# Fitting a Nanobody to the Edge of a Methyltransferase: Substitutions in CDR2 and CDR3

The target is ribosomal RNA small subunit methyltransferase D, a bacterial enzyme that methylates 16S ribosomal RNA. The binder is a nanobody. Both chains are numbered sequentially from the first residue shown, so the nanobody's numbers do not follow an antibody scheme.

Target sequence: MKIIAGDAKNKRIKSRKGTDTRPTLGSMKESLFSIIAPYVPDSVFLDLFSGSGSISLEALSRGAKRAVMIEKDTEALKYIIENVNTLEYEDRCRAYKNDALRAIEILGRKGEKFDIIFMDPPYKEEICTRVIKAIEKNGILADGGLIISEHHVFEELEEEIGEFKRADERKYGKKCITFYTR

Starting nanobody: DVQLVESGGGSVQAGGSLRLSCAASGKTFSIKAMGWFRQAPGKEREGVAAGSRSSGSTYYADSVKGRFTVSLDNAENTVYLQMNSLKPEDTALYYCAAGVRDSRFGLLPGLYDYWGQGTQVTVSS

A model of the two together, with the target as the first chain:
């Protein structure tokens, strides 16, 4: 997987075998950042299911102020750390081994606020909705912030989830990216 | 209950300028953002430029930054788009949009509750 734009443009990042080669994955990242590019500079970014960190590292390359990456799998976390070191982003991001829901509670107790919150959870019914409700409950979305959910088309997300309303939805075969704001 | 009327479209040669305007009428007191979107044939609709009435902030697609300027006249409920240094790839149907939500993500189309009919901009080489 490559960084598409910004100060790390064209630098390669490592990921788990088989996740780098699907054409829709690269196209989806390009489309996502085409949509959110104007908002990424100086933003505080949260990635709740980070994998190799591809999305957060792209945001950092495009000028995000800092990124917090949550990943509960130890092997994926090793890839995040290696990629952060390769791109020299150690002082602009943190990676935590944790469950996403537990991490949201901890971040809320610390009073953390994020301008952009991204999630790409494993396919399970209602997991995106549960995470979005946890974001609301713990108050971690900054005023005027954006929630971005990557999910399977069969995981139907409501137009309204708590105080959040759908601002856009884009489909890429069997995957969707859905945007929520307050 | 809110109606949007665009004007100012037309044909121009590359390098030229156009100014679009869009006046809102009706129950305009609730409008918190106005903006411009465009759709070229065979392409998805994309956000071009938008402004927040509440914060005064403006947002631009990377493809138009430095060439286009959006401005709001809150007293007249009107949004303008000054388009300079026009290129053939700017050719599209341009839509005005207005929304009642306060958001810093003003180029997302789902934030907009009201849409105009569109005005054609054609840029020839």
């Amino acid at each position: 997987m490559k960084i598409i734009a910004g100060d790390a443009k064209n630098k390669r990042i490592k990921s788990r075998k088989g996740t780098d080669t699907r054409p829709t994955l690269g196209s989806m990242k390009e489309s996502l950042f085409s949509i959110i590019a104007p908002y990424v500079p100086d933003s505080v970014f949260l990635d709740l299911f980070s994998g190799s960190g591809s999305i957060s590292l792209e945001a950092l390359s495009r000028g995000a102020k800092r990124a917090v990456m949550i990943e509960k799998d130890t092997e994926a976390l090793k890839y995040i750390i290696e990629n952060v070191n390769t791109l020299e982003y150690e002082d602009r991001c943190r990676a935590y081994k944790n469950d996403a829901l537990r991490a949201i509670e901890i971040l809320g107790r610390k009073g953390e606020k994020f301008d952009i919150i991204f999630m790409d959870p494993p396919y399970k019914e209602e997991i995106c909705t549960r995470v979005i409700k946890a974001i609301e409950k713990n108050g971690i979305l900054a005023d005027g912030g954006l929630i971005i959910s990557e999910h399977h088309v069969f995981e139907e997300l409501e137009e309204e989830i708590g105080e959040f309303k759908r601002a856009d939805e884009r489909k890429y075969g069997k995957k969707c990216i859905t945007f929520y704001t307050r | 209950d809110v109606q949007l009327v665009e004007s100012g479209g037309g044909s121009v040669q590359a390098g030229g300028s156009l100014r679009l305007s869009c006046a809102a009428s009706g129950k305009t007191f609730s409008i918190k953002a106005m903006g411009w979107f465009r759709q070229a044939p065979g392409k998805e609709r994309e956000g071009v430029a938008a402004g927040s009435r509440s914060s005064g902030s403006t947002y631009y697609a990377d493809s138009v930054k430095g060439r286009f300027t959006v401005s709001l006249d809150n007293a007249e409920n009107t949004v303008y788009l000054q388009m300079n240094s026009l290129k053939p790839e700017d050719t599209a149907l341009y839509y005005c949009a207005a929304g009642v939500r306060d958001s810093r993500f003003g180029l997302l189309p789902g934030l907009y509750d009201y849409w105009g009919q569109g005005t054609q901009v054609t840029v020839s080489s």

All structures and binding results here were computed by a model; none was measured in a laboratory.

## The site

The target's surface combines three kinds of chemistry. P38 and Y39, in a helix, offer a nonpolar and aromatic patch. The strand residues L146, A167 and F179 add more nonpolar surface, with G144 and G145 in a loop beside them. Around these lie charged residues: K165, R166 and R170 are basic, D168 and E169 acidic.

In the starting model, the binder's CDR3 covered most of this site. F105 and L107 lay against Y39, L108 and L111 met A167, and R101 and R104 reached polar or charged groups. Y59 in CDR2 touched Y39, and E44 in the framework paired with the target's R170.

## Trial 1: G110P

G110 sits in CDR3, where its backbone hydrogen-bonded to the backbone of the target's A167. The substitution put proline there. The predicted effect was strongly negative, and the starting design remained the working design. The model gave no dependable placement for P110, so its contacts cannot be read. A likely reason is that proline's ring stiffens the backbone and removes its N-H group, at a point where the backbone itself met the target.

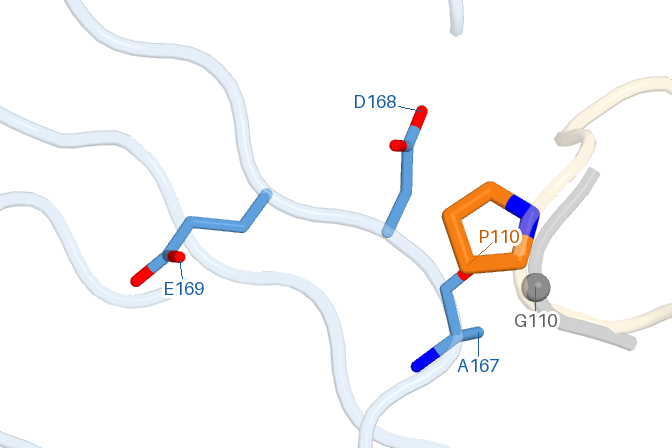
G110P laid onto the earlier design's pose, with the old side chain gray, the new one orange, and the target's A167, D168 and E169 blue. These views use one predicted model apiece and draw its polar contacts as dashes; the text goes by what most predictions agree on, which may be fewer bonds.

## Trial 2: L108N

L108, also in CDR3, rested on the target's L146 and A167, both nonpolar. Asparagine is close to leucine in size but polar. The predicted effect was again strongly negative, and the working design did not change. N108 could not be placed reliably. The probable cause is polarity: an amide gains little from nonpolar neighbors and gives up contact with water to sit among them.

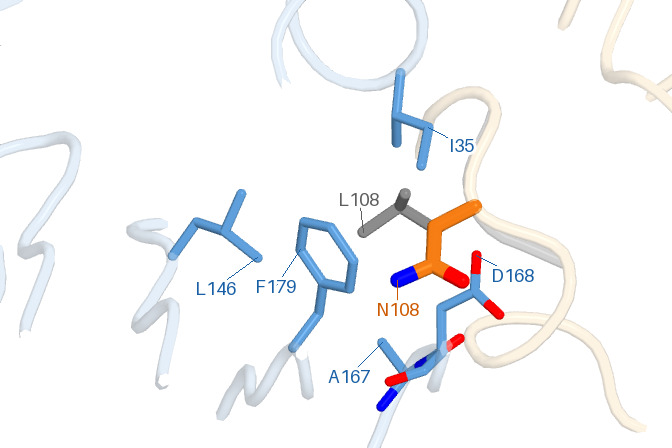
L108N laid onto the earlier design's pose, with the target's I35, L146, A167, D168 and F179.

## Trial 3: Y59V

Y59, in CDR2, lay against the target's Y39. Valine kept a nonpolar side chain there but gave up the aromatic ring and its hydroxyl. The predicted effect was positive, and Y59V was carried into the working design. V59 still touched Y39, while F105 lost its contact with I116. The contact changes alone do not account for the gain; perhaps a small, wholly nonpolar side chain simply suits this patch better.

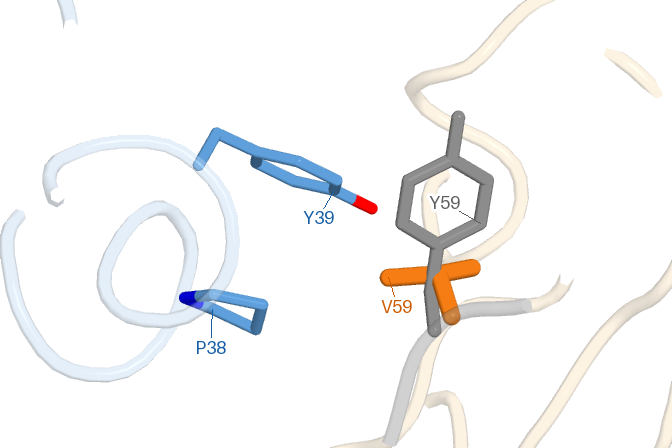
Y59V beside the target's P38 and Y39.

## Trial 4: R101W

R101, in CDR3, lay along the target's K165 and hydrogen-bonded to T181, despite having the same charge as K165. Tryptophan would remove that like-charge pairing and add a large aromatic surface. The predicted effect was strongly negative, so R101 stayed. No trustworthy position emerged for W101. The arginine's polar reach probably mattered more than the repulsion it brought.

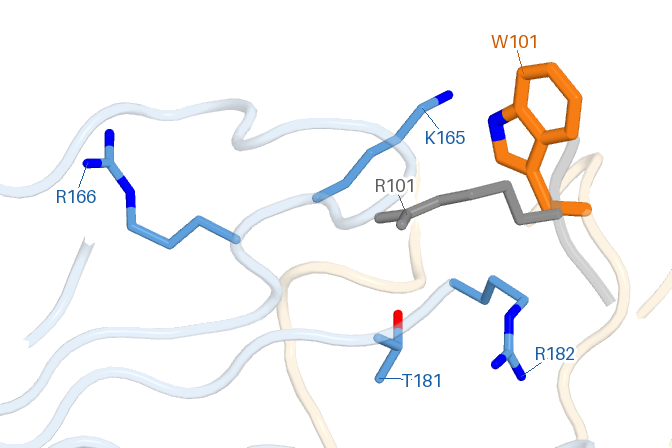
R101W beside the target's K165, R166, T181 and R182.

## Trial 5: L111W

L111, near the end of CDR3, made nonpolar contact with the target's A167. The substitution kept the position nonpolar but made it much bulkier. The predicted effect was negative, though less severely so than in trial 4, and L111 was retained. W111 touched T181 instead of A167, and R101 lost its contacts with both K165 and T181. New contacts appeared elsewhere, including one from F105 to T181, but did not make up for this. The larger ring may have crowded out R101.

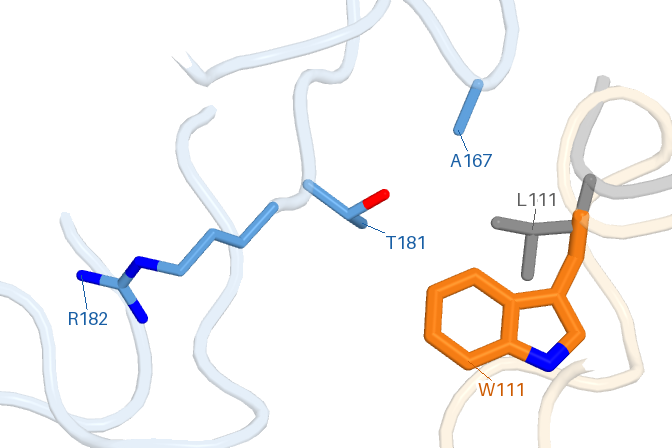
L111W beside the target's A167, T181 and R182.

## Trial 6: R101Y

This trial returned to R101, which still lay along K165 and hydrogen-bonded to T181. Tyrosine is smaller than tryptophan and carries a hydroxyl that can form hydrogen bonds. The predicted effect was strongly negative, and the working design was unchanged. Y101 had no reliable placement either. A hydroxyl on a rigid ring was apparently no substitute for arginine's long, flexible, charged side chain.

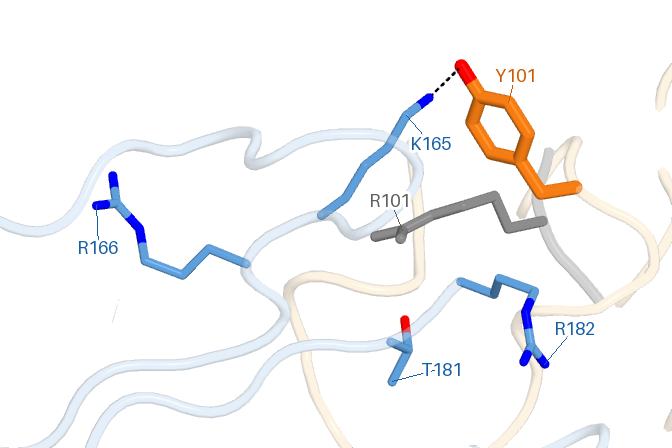
R101Y beside the target's K165, R166, T181 and R182.

## Trial 7: L108Y

In the working design L108 rested on the target's A167. Tyrosine tested whether a larger aromatic side chain could serve there. The predicted effect was strongly negative, and leucine was kept. The model did not settle on a pose for Y108. Since asparagine had also failed in the predictions, both size and polarity may be limited at this position.

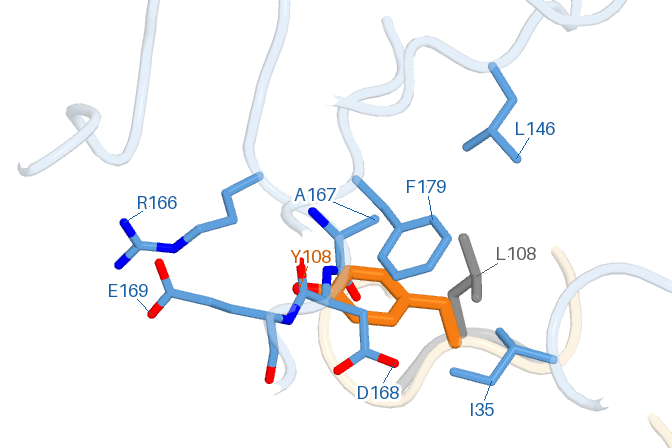
L108Y laid onto the earlier design's pose, with the target's I35, L146, R166, A167, D168, E169 and F179.

## Trial 8: P109R

P109, in CDR3, touched the target's D168 through a side chain that can neither carry charge nor form hydrogen bonds. Arginine can do both. The predicted effect was positive, and P109R joined Y59V in the working design. R109 formed a salt bridge with D168 and hydrogen-bonded to the backbone of E169. It also came close to R170, a like charge, and E44 lost its salt bridge with that residue. R101 exchanged its hydrogen bond to T181 for one to the backbone of R166. The likeliest reason for the gain is the new pairing of opposite charges at D168.

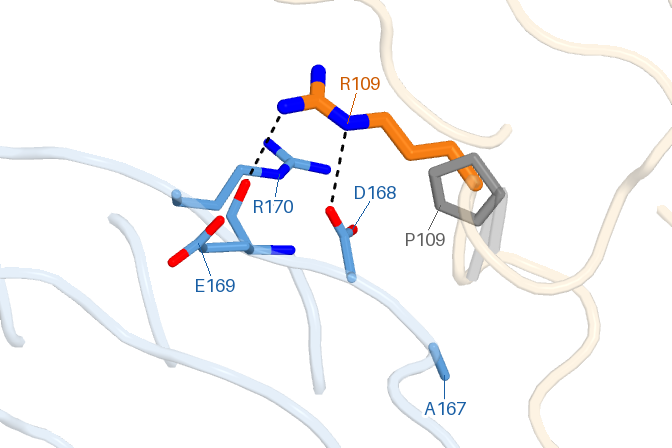
P109R beside the target's A167, D168, E169 and R170.

## Trial 9: R101W with R109 in place

R101W was tried again in the new background, where R101 lay along K165 and hydrogen-bonded to the backbone of R166. The predicted effect was strongly negative once more, and R101 was kept. W101 still had no dependable placement. Although arginine's hydrogen-bonding partner had changed, tryptophan still lacked its charge and reach, which remains the simplest explanation.

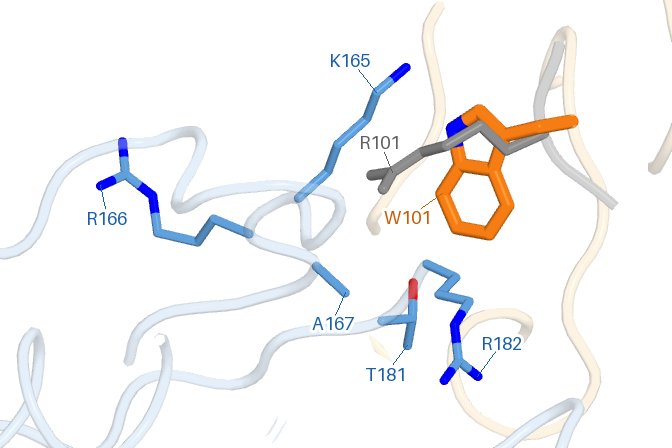
R101W laid onto the earlier design's pose, with the target's K165, R166, A167, T181 and R182.

## Trial 10: L108Y with R109 in place

L108 now touched A167, D168 and F179 on the target, a wider set of neighbors than before. Tyrosine was tested here a second time. The predicted effect was strongly negative, and L108 stayed. As before, the model was unsure where Y108 belonged. The larger, more polar side chain probably fits this spot poorly in either background.

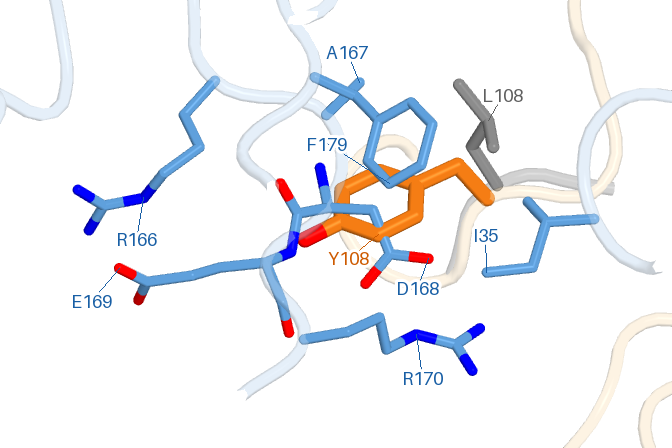
L108Y laid onto the earlier design's pose, with the target's I35, R166, A167, D168, E169, R170 and F179.

## Trial 11: F105W

F105, in CDR3, was in contact with the target's Y39, G144, G145, L146 and T181. Tryptophan preserved the aromatic character and enlarged it. The predicted effect was strongly negative, and phenylalanine was retained. Yet W105 kept most of those contacts, added I116, and hydrogen-bonded to the backbone of G144. The contacts therefore do not explain the result; strain from fitting the larger ring is possible but not visible in them.

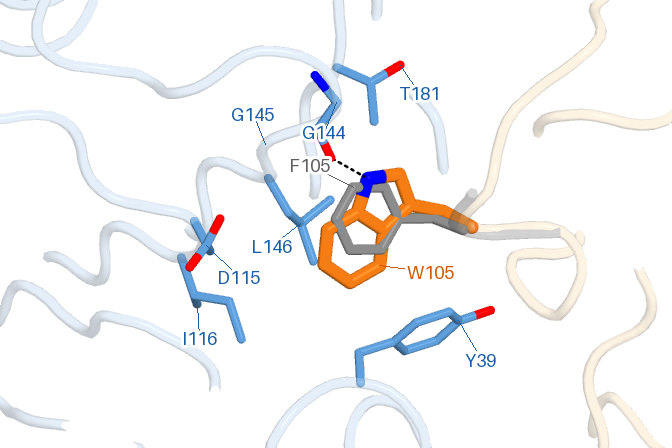
F105W beside the target's Y39, D115, I116, G144, G145, L146 and T181.

## Trial 12: G106V

G106, in CDR3, used its backbone to hydrogen-bond to the target's Y39. Valine added a branched nonpolar side chain to that stretch of loop. The predicted effect was positive, and G106V entered the working design. The hydrogen bond to Y39 survived, V59 gained contact with P38, and R101 gained hydrogen bonds to T181 and the backbone of K165. V106's side chain made no listed contact of its own, so its benefit may come from a less flexible loop.

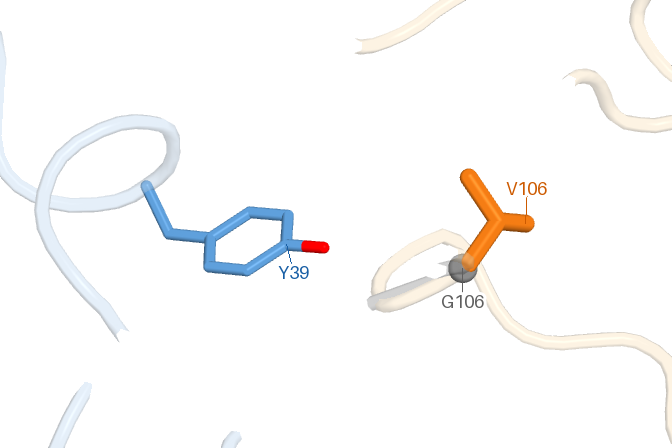
G106V beside the target's Y39.

## Trial 13: G110T

G110 still made its backbone-to-backbone hydrogen bond with A167. Threonine added a small, branched side chain with a hydroxyl. The predicted effect was strongly negative, and glycine was kept. On paper the interface had grown: the bond to A167 remained, and T110 also touched A167 and D168 and hydrogen-bonded to their backbones. These contacts cannot explain the loss, though a branched side chain may restrict the backbone unfavorably.

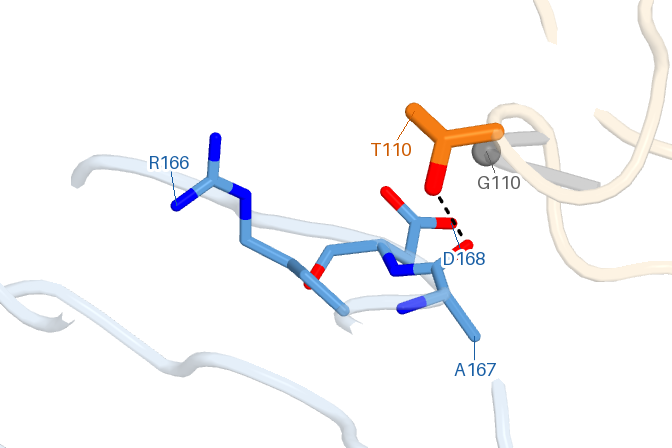
G110T beside the target's R166, A167 and D168.

## Trial 14: G110I

The same glycine, with the same backbone bond to A167, was next replaced by isoleucine, which is branched like threonine but larger and wholly nonpolar. The predicted effect was strongly negative, and the working design stood. I110 could not be placed with confidence. Restriction of the backbone by a branched side chain is again a plausible reason.

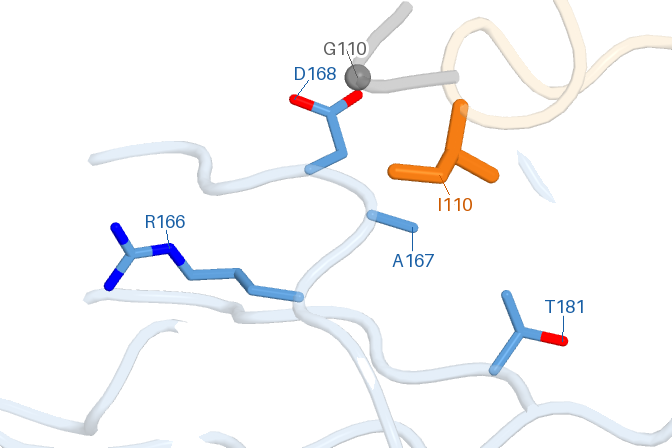
G110I laid beside the target's R166, A167, D168 and T181.

## Trial 15: G110D

Aspartate brought a negative charge to position 110, where glycine offered only its backbone bond to A167. The predicted effect was neutral, and G110 was kept. D110 preserved the backbone bond, touched A167 and D168, and formed a salt bridge with R166. Attraction to R166 may have been offset by the nearby negative charge of D168. Aspartate is also not branched next to the backbone, unlike threonine and isoleucine.

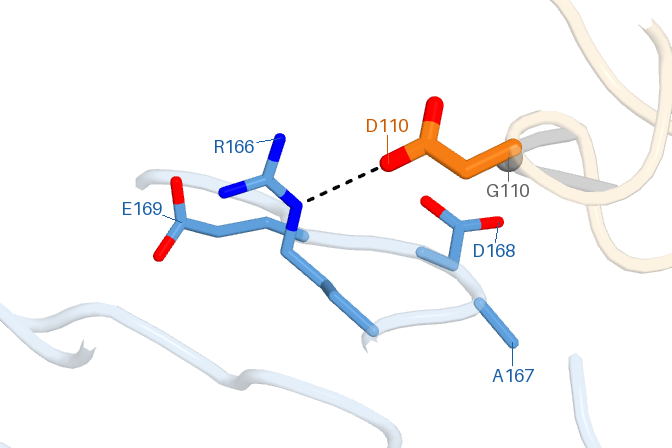
G110D beside the target's R166, A167, D168 and E169.

## The final design

The best design overall carries Y59V/P109R/G106V, and its predicted improvement over the starting nanobody is large.

Final nanobody: DVQLVESGGGSVQAGGSLRLSCAASGKTFSIKAMGWFRQAPGKEREGVAAGSRSSGSTVYADSVKGRFTVSLDNAENTVYLQMNSLKPEDTALYYCAAGVRDSRFVLLRGLYDYWGQGTQVTVSS

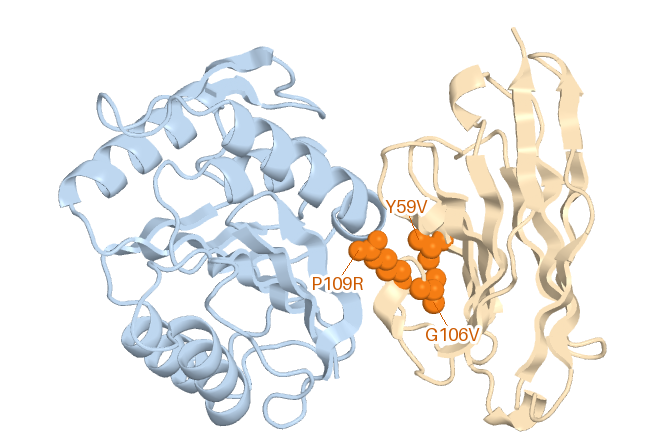
The whole final complex, with the target pale blue, the binder pale orange, and the side chains that differ from the start shown as orange spheres.

## What this target wants from a binder

The predictions favor a CDR3 that combines nonpolar contact with well-placed positive charge. Position 108 should stay leucine, against A167: polar asparagine and bulky tyrosine both fared badly. Leucine also suits 111, where tryptophan was worse, and phenylalanine suits 105, where even a closely related aromatic failed for reasons the contacts do not show.

Position 101 calls for arginine, which reaches K165, R166 and T181; neither aromatic tested could replace it, even though arginine sits near a like charge. At 109, arginine is favored for its pairing with D168. A small nonpolar residue, valine, is preferred at 59, against P38 and Y39, and valine also helped at 106, where the backbone bonds to Y39.

Position 110 needs a backbone free to meet A167. Glycine serves well and aspartate was tolerated, while proline, threonine and isoleucine are best avoided. The broader lesson is that added contacts did not guarantee a better prediction: fit counted as much as number.